# Fitting a minibinder to a CBS domain protein

A tryptophan sits in a loop of our target, a CBS domain-containing protein from Pseudonocardia, with prolines and leucines close by. Here we follow a 69-residue minibinder as a script makes swaps in it, testing each mutant against the best design so far. All structures and binding outcomes are computed, and none was measured in the lab.

Target: MRVQDVMRRAGTVEAGMPIPTASAVLAARGDEVAPVADSSGRLVGVVTRGDLAGPVLPNGWQLELDPEAVVAAVMTHRPVVVRPGDDLGAVVSLMRTRALPAVAVGDGARVVGVLLLADAARAVDPVGR

Starting binder: MKFEPEGEKVDLKVTPSEVSFVLTTPEGYEHKIRKNDPPRNEEEFERVLREIKEIVNYFRKKEGLPPLN

Folding the sequences together gives this model.
């Protein structure tokens, strides 16, 4: 099983995009996760709809966001990129070892999607152990 | 109060109505975090410190870093 068999095809959002705008973009696309690019088109992170809605912190603490906050304020800043043809089991192991909830998927010079650990883990061990 | 676990910086503030802190990551990103439950005694202050550590670990996990301790 390969990354491409489980990955989600998702378009990028810009790091400087206002959070409400990015949330609307992901909703309109039906995307739960998007790669984040800077103004020059370089991959700089990964963001979820949950991030954009406001992260839920433990013990009732609240993250305070400026009204003008942008995607960069809530994104994961250490993007890891894997390839569509990579072995899914190997990538799940990497994601668990590095505690990565999502990774970007690239095909040569461009990002083509995202892989969620929840989806990947389900595909590797879908039922009943 | 300042708390610098592994390159993160925590700058804690307490007022009569809230407890808050600024978490600065090693990369220089700042997260302003608050709770409307300020500590009223030493025992509650120790709880606040444990909860701050859990929040630092939340952000570390999000970025693929091992938890503190």
């Amino acid at each position: 099983m390969r990354v491409q068999d489980v990955m989600r095809r998702a378009g990028t959002v810009e790091a400087g995009m206002p959070i409400p705008t990015a949330s609307a973009v992901l909703a309109a696309r039906g995307d739960e996760v998007a790669p984040v690019a800077d103004s020059s088109g370089r991959l700089v992170g990964v963001v979820t709809r949950g991030d954009l809605a406001g992260p839920v912190l433990p013990n009732g603490w609240q993250l305070e966001l400026d009204p003008e906050a942008v995607v960069a304020a809530v994104m994961t800043h250490r993007p890891v990129v894997v390839r569509p043809g990579d072995d899914l089991g190997a990538v799940v192991s990497l994601m668990r070892t590095r505690a990565l909830p999502a990774v970007a998927v690239g095909d040569g010079a461009r990002v083509v999607g995202v892989l969620l650990l929840a989806d990947a883990a389900r595909a590797v061990d879908p039922v009943g152990r | 109060m300042k708390f610098e676990p592994e390159g993160e910086k925590v700058d804690l503030k307490v007022t009569p109505s809230e407890v808050s802190f600024v978490l600065t990551t090693p990369e220089g990103y700042e997260h302003k975090i608050r709770k409307n439950d300020p500590p009223r005694n030493e025992e509650e202050f120790e709880r606040v410190l444990r909860e701050i550590k859990e929040i630092v670990n939340y952000f570390r996990k999000k970025e693929g870093l091992p938890p503190l301790n």

The binder's third strand pairs with the target's backbone at Gln62 and Glu64. Its helix runs past the target's Pro55, Leu57 and Pro58 toward Asp51 and His77, and side chains from both the strands and the helix surround the target's tryptophan, Trp61.

## 1. Tyr29→Phe and Ile55→Val

With Tyr29→Phe and Ile55→Val, predicted binding improves. On the binder's third strand, Phe29 rests against the target's His77 as tyrosine did. In the helix, the smaller Val55 still reaches the target's Pro58 and Trp61. The binder's Glu54 now touches that proline too, while its Glu63 loses a hydrogen bond to the histidine. These modest shifts don't reveal which swap helps, and both are carried forward.

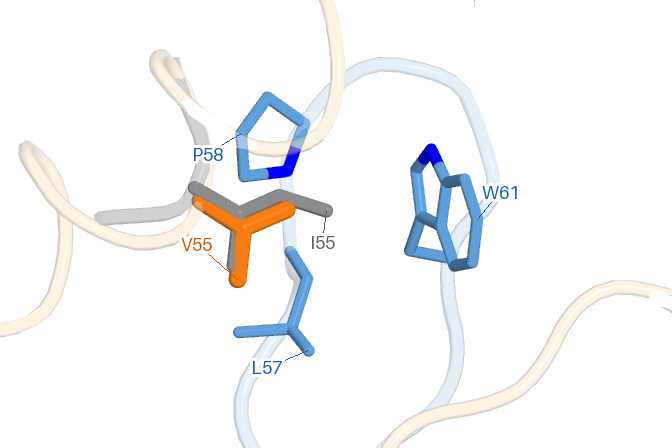
Ile55→Val beside the target's Leu57, Pro58 and Trp61, with the old side chain gray, the new one orange and target residues blue. In every panel, a dashed line is a polar contact in that particular model; only those that persist from model to model count as bonds in the text.

## 2. Glu51→Tyr and Lys62→Arg

Think of Glu51→Tyr with Lys62→Arg as a large downgrade to predicted binding. Both sit in the binder's helix. Tyr51 still lies against the target's Asn59 and Trp61, but lacks glutamate's hydrogen bond to the tryptophan. Arg62 keeps the salt bridge to the target's Asp51 and the hydrogen bond to its Val74 backbone, but loses the one to its Thr76. Nearby packing also thins, so there are several possible causes.

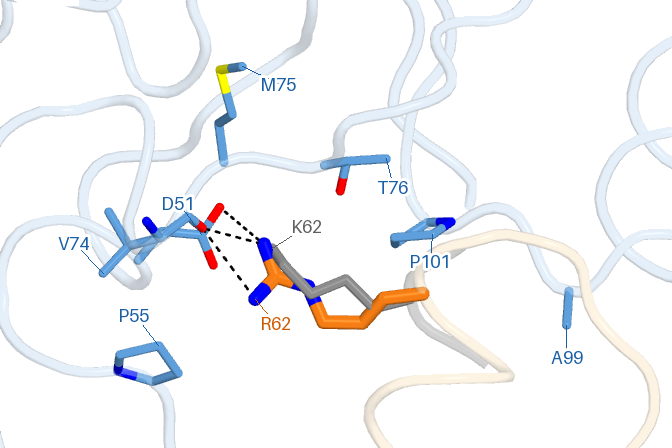
Lys62→Arg among the target's Asp51, Val74, Met75 and Thr76.

## 3. Glu54→Gln and Lys62→Phe

In the Glu54→Gln, Lys62→Phe mutant, the binder's modelled hold is much weaker. Phe62 lies against the target's Thr76 and Pro101, but an uncharged ring cannot replace lysine's salt bridge or side-chain hydrogen bonds. Gln54 stays on the target's Pro58 and loses the hydrogen bond to its Asn59. Both swaps remove polar contacts, a plausible reason for the drop.

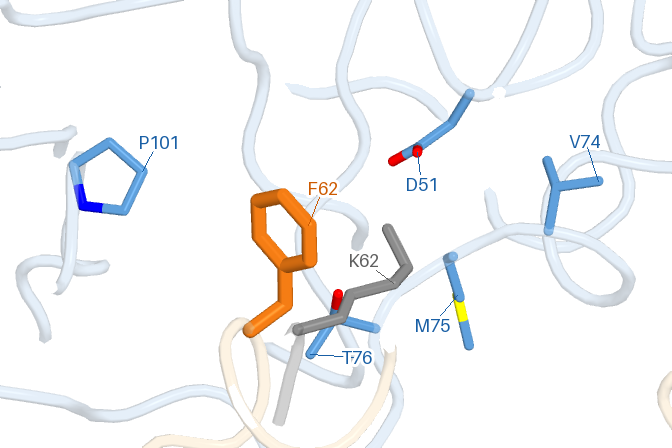
Lys62→Phe with the target's Asp51, Val74, Thr76 and Pro101.

## 4. Glu27→Leu and Tyr58→Phe

Pairing Glu27→Leu with Tyr58→Phe brings a gain in predicted affinity. In a binder loop, position 27 trades a salt bridge with the target's Arg78 for packing on its His77. In the helix, Phe58 covers the target's Pro55, Leu57 and Pro58 as tyrosine did, and this nonpolar patch may suit a ring without a hydroxyl.

The binder's Phe29 also reaches the target's Ala73, and its Lys62 exchanges the hydrogen bond to the target's Thr76 for a backbone pairing with that chain's His77. Both swaps join the best design so far.

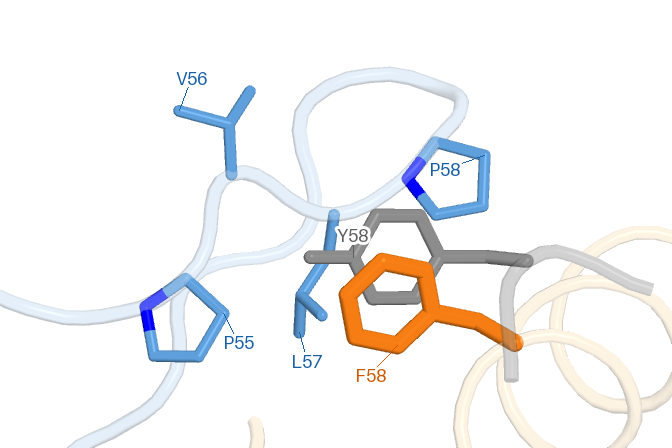
Tyr58→Phe against the target's Pro55, Val56, Leu57 and Pro58.

## 5. His31→Asn and Glu51→Phe

Once His31→Asn and Glu51→Phe are made, the binder is expected to bind more loosely. On the third strand, Asn31 only grazes the target's Leu63, where histidine packed. Phe51 touches the target's Pro58 and Trp61 but cannot hydrogen-bond to the tryptophan's ring NH. The binder's Ile52 also slips off that ring, as it did with Tyr51, suggesting that aromatic bulk here disturbs the neighbors.

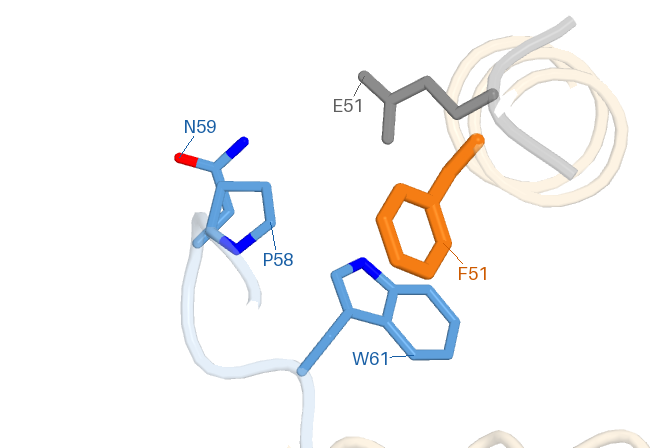
Glu51→Phe near the target's Pro58, Asn59 and Trp61.

## 6. Val19→Tyr and Phe59→Val

With Val19→Tyr and Phe59→Val, predicted binding deteriorates sharply. On the second strand, Tyr19 touches the target's Trp61 as valine did. In the helix, Phe59 reached the target's Leu57 and Leu63, whereas the short Val59 makes no lasting contact. Uncovering those leucines probably hurts, though tyrosine's extra bulk may contribute.

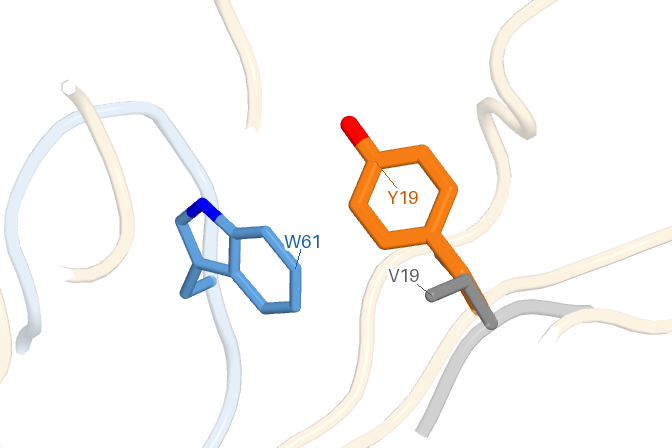
Val19→Tyr next to the target's Trp61.

## 7. Phe29→Val and Arg34→Thr

Think of Phe29→Val plus Arg34→Thr as a downgrade to modelled binding. Phe29 spanned the target's Ala72, Ala73 and His77, while valine just brushes the histidine. Further along the third strand, Thr34 keeps the backbone pairing with the target's Gln62 and touches its Glu64, but loses arginine's additional hydrogen bond to the glutamine. Either shortened side chain could be responsible.

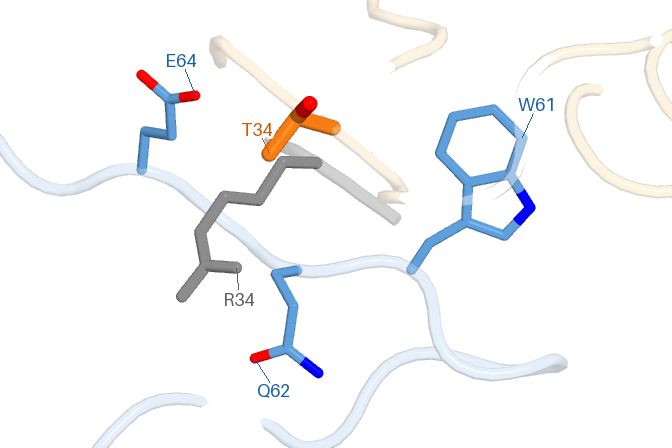
Arg34→Thr alongside the target's Trp61, Gln62 and Glu64.

## 8. Pro5→Leu and Phe58→Arg

In the Pro5→Leu, Phe58→Arg mutant, the predicted grip is far weaker. Binder position 5, in a loop, has no stable target contact either way. Arg58 hydrogen-bonds to the target's Val56 backbone but gives up the packing on its Pro55, Leu57 and Pro58. The binder's Phe29 also leaves the target's His77. A charged side chain seems a poor substitute for a ring on this nonpolar surface.

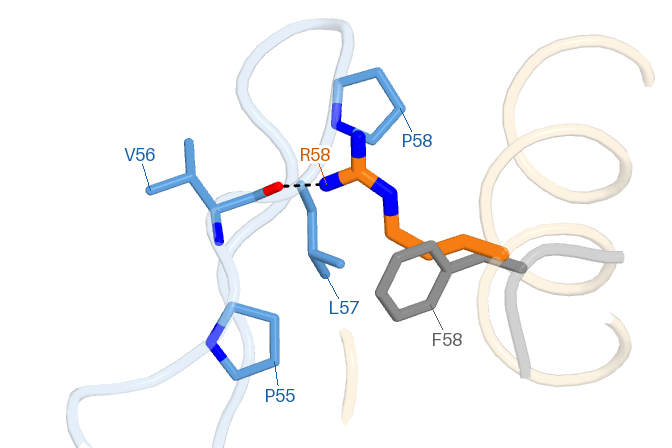
Phe58→Arg by the target's Pro55, Val56, Leu57 and Pro58.

## 9. Arg34→His and Glu51→Arg

Combining Arg34→His with Glu51→Arg gives a large loss in predicted affinity. His34 keeps the hydrogen bonds to the target's Gln62, adds one to its Glu64 and packs on both. Arg51 stays against the target's Asn59 and Trp61, but its side chain cannot accept the tryptophan's hydrogen bond. That loss, together with the reversed charge, makes position 51 the likelier cause.

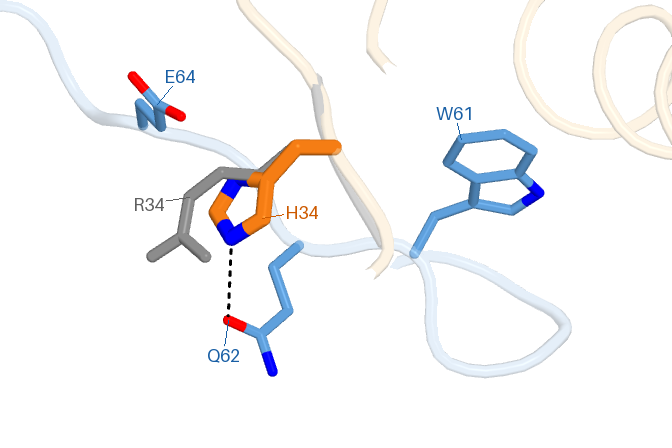
Arg34→His with the target's Trp61, Gln62 and Glu64.

## 10. Val22→Ile and Phe58→Tyr

After Val22→Ile and Phe58→Tyr, the modelled binder holds on more loosely. Position 22, on the second strand, makes no steady target contact with either residue. Tyr58 covers the same patch as phenylalanine, but the binder's Val55 loses the target's Pro58 and its Ile33 loses the target's Leu63. With mutant 4, this hints that the hydroxyl is unwelcome, although neither mutant tests it alone.

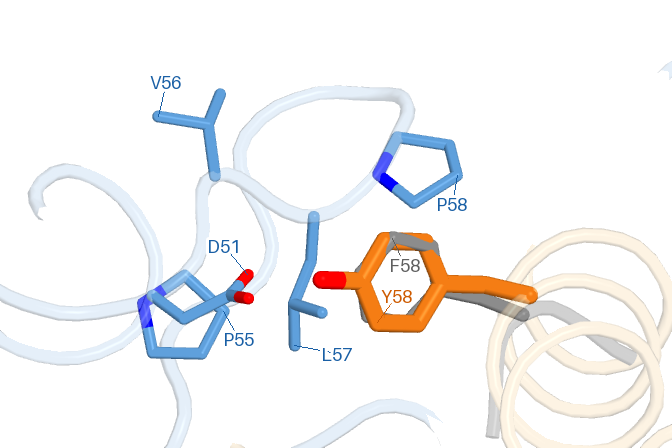
Phe58→Tyr near the target's Asp51, Pro55, Leu57 and Pro58.

## 11. Leu27→Tyr and Lys62→Leu

With Leu27→Tyr and Lys62→Leu, computed binding deteriorates. Tyr27 remains on the target's His77 and adds a hydrogen bond to its Arg78. Leu62 keeps its backbone pairing and packs on the target's Val74, but forfeits the hydrogen bond to that valine and the salt bridge to the target's Asp51. Charge alone may not explain lysine's value, since the mutant carrying arginine also fell.

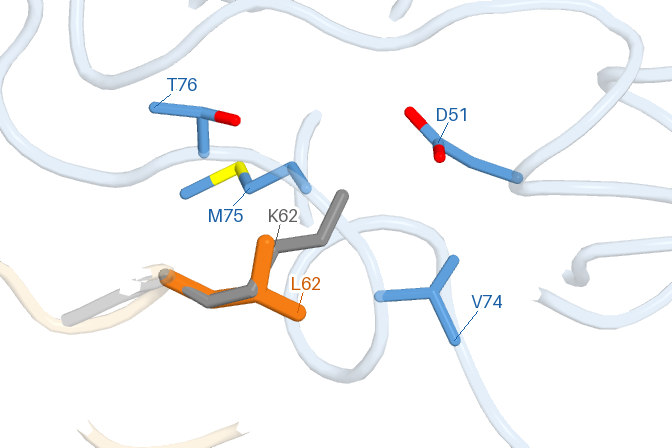
Lys62→Leu among the target's Asp51, Val74, Met75 and Thr76.

## 12. Phe21→Ile and Phe29→Val

Think of Phe21→Ile with Phe29→Val as a step down in predicted binding. On the second strand, Ile21 no longer reaches the target's Trp61. Val29 again leaves the target's Ala72 and Ala73 and scarcely meets its His77. Both mutants carrying Val29 fall behind, which suggests that this spot needs a broader side chain.

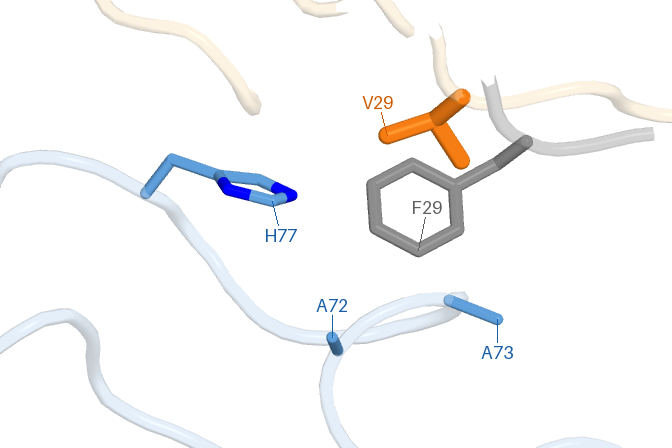
Phe29→Val facing the target's Ala72, Ala73 and His77.

## 13. Arg34→Trp and Phe58→Leu

In the Arg34→Trp, Phe58→Leu mutant, the computed hold is much weaker. Trp34 keeps the backbone pairing with the target's Gln62, but packing replaces the additional hydrogen bond. Leu58 only skims the patch that phenylalanine covered, and the binder's Leu27 and Phe29 both leave the target's His77. Being nonpolar may not be enough at position 58, where a ring's breadth seems to matter.

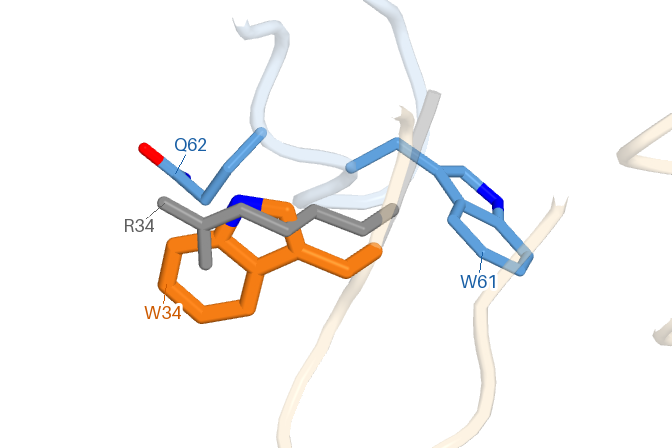
Arg34→Trp beside the target's Trp61 and Gln62.

## 14. His31→Leu and Ile52→Leu

Together, His31→Leu and Ile52→Leu give a loss in predicted affinity. Leu31 packs on the target's Leu63 as histidine did. In the helix, Leu52 loses isoleucine's contact with the target's Trp61. The two isomers differ only in branching, so shape may matter here, though the swap at 31 could share the cost.

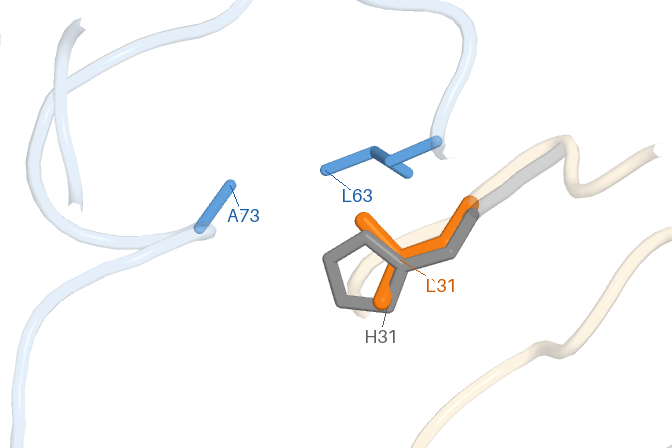
His31→Leu near the target's Leu63 and Ala73.

## 15. Phe21→Tyr and Lys35→Glu

Once Phe21→Tyr and Lys35→Glu are in place, the binder is predicted to bind far more loosely. Tyr21 stays on the target's Trp61. So does Glu35, on the third strand, but it loses lysine's contact with the target's Gly60 and hydrogen bond to its Asn59 backbone. Lysine can donate to a backbone carbonyl and glutamate cannot, which may explain the drop.

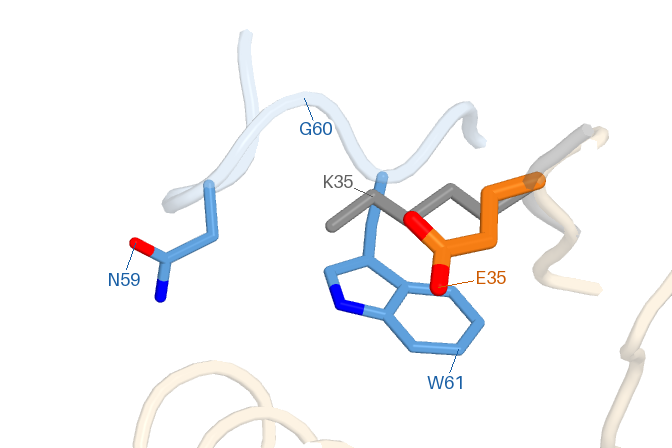
Lys35→Glu by the target's Asn59, Gly60 and Trp61.

## 16. Phe21→Met and Phe29→Tyr

With Phe21→Met and Phe29→Tyr, predicted binding is about unchanged. Flexible Met21 still reaches the target's Trp61, and Tyr29 covers its Ala72, Ala73 and His77 as phenylalanine did. Both positions appear to tolerate these similar side chains. With no clear gain, the best design so far stays in place.

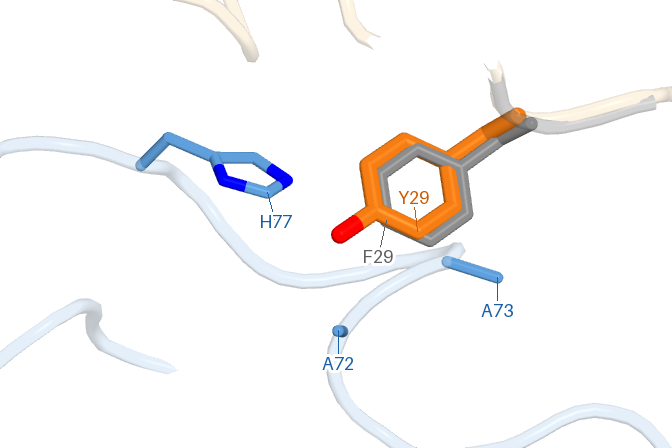
Phe29→Tyr against the target's Ala72, Ala73 and His77.

## 17. Phe29→Trp and Glu63→Lys

Think of Phe29→Trp with Glu63→Lys as a major downgrade to expected binding. Trp29 keeps the target's Ala72 and His77 but loses its Ala73. In the helix, Lys63 packs on that histidine, which glutamate only grazed, while the binder's Leu27 loses touch with it. Crowding or the charge reversal could be at fault, and the contacts don't settle which.

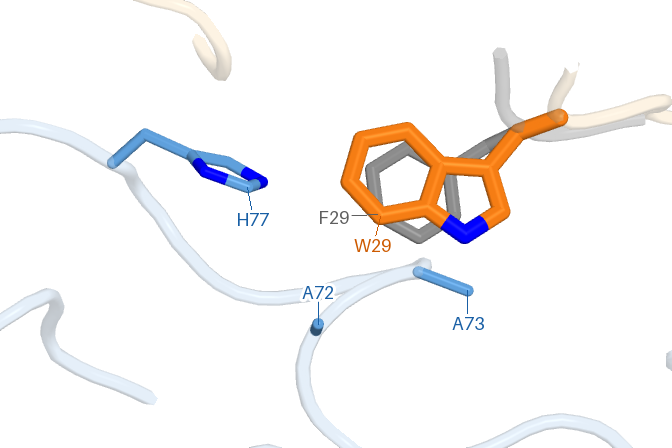
Phe29→Trp with the target's Ala72, Ala73 and His77.

## 18. Phe21→Ile and Arg34→His

In the Phe21→Ile, Arg34→His mutant, the modelled hold is about the same, and neither swap is kept. Ile21 again loses the target's Trp61, while His34 again packs on and hydrogen-bonds to its Gln62 and Glu64. The effects may cancel, or both may be mild. If they are mild, that points to Arg51 in mutant 9 and Val29 in mutant 12 as the costly residues.

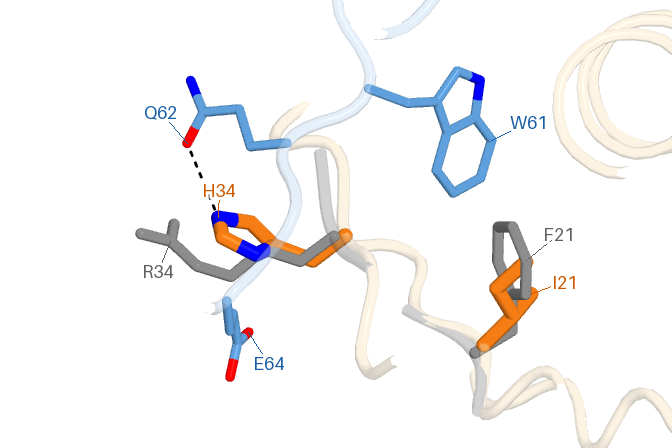
Arg34→His and Phe21→Ile around the target's Trp61, Gln62 and Glu64.

## 19. Lys32→Arg and Glu63→Asp

Making Lys32→Arg and Glu63→Asp produces a large loss in predicted affinity. On the third strand, Arg32 keeps the backbone pairing with the target's Glu64, and Asp63 grazes the target's His77 as glutamate did. These unchanged contacts don't explain the drop. Elsewhere, though, the binder's Leu27 moves from the target's His77 to its Arg78, and the binder's Phe29 loses the target's Ala72 and Ala73.

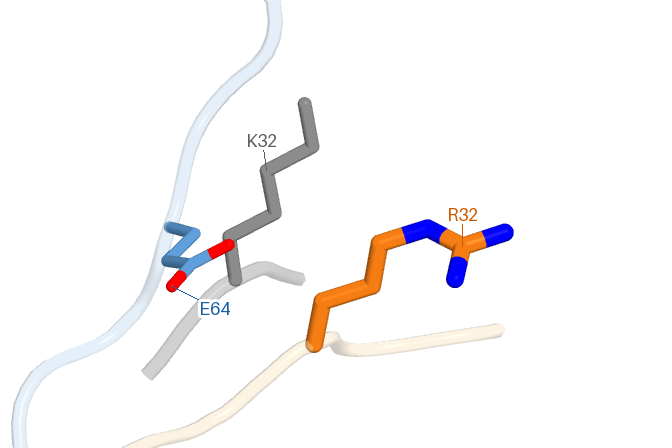
Lys32→Arg next to the target's Glu64.

## What this target wants

The best design overall is mutant 4, carrying Glu27→Leu, Tyr29→Phe, Ile55→Val and Tyr58→Phe. Its predicted binding is far better than the starting binder's, and its interface is modelled with confidence.

Final binder: MKFEPEGEKVDLKVTPSEVSFVLTTPLGFEHKIRKNDPPRNEEEFERVLREIKEVVNFFRKKEGLPPLN

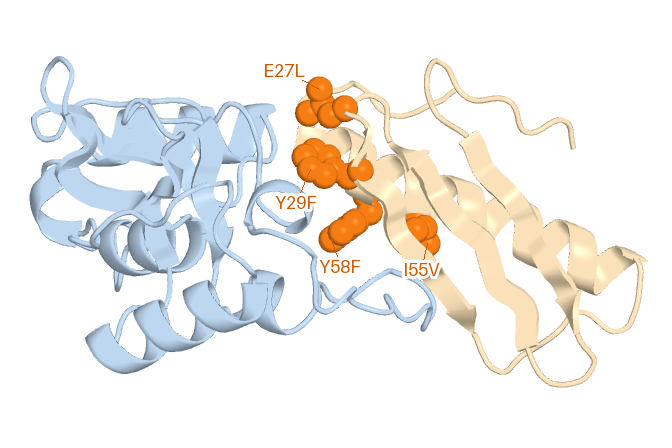
The final complex, with the target pale blue, the binder pale orange and the side chains that differ from the start as orange spheres.

Because the swaps came in pairs, preferences at single positions are inferences. The predictions favor surrounding the target's Trp61 with the binder's nonpolar Val19, Ile33, Val48, Ile52 and Val55, with more latitude at 21. At the rim, they favor the binder's Glu51 accepting the tryptophan's hydrogen bond, and its Lys35 and Glu54 bonding to the target's Asn59. The binder's strand should pair with the target's Gln62 and Glu64, with arginine or histidine at binder position 34.

They also favor rings on the neighboring patches: phenylalanine at binder position 58 over the target's prolines, phenylalanine at 59 over its leucines, and phenylalanine or tyrosine at 29, with Leu27, against its His77. The binder's Lys62 is the preferred partner for the target's Asp51 and Val74 backbone.

On the binder, the predictions argue against shrinking the rings at 29, 58 and 59, putting a charge at 58, or placing aromatic or positive side chains at 51. They also argue against replacing Lys35, Lys62 or Glu63, even though that glutamate hardly meets the target.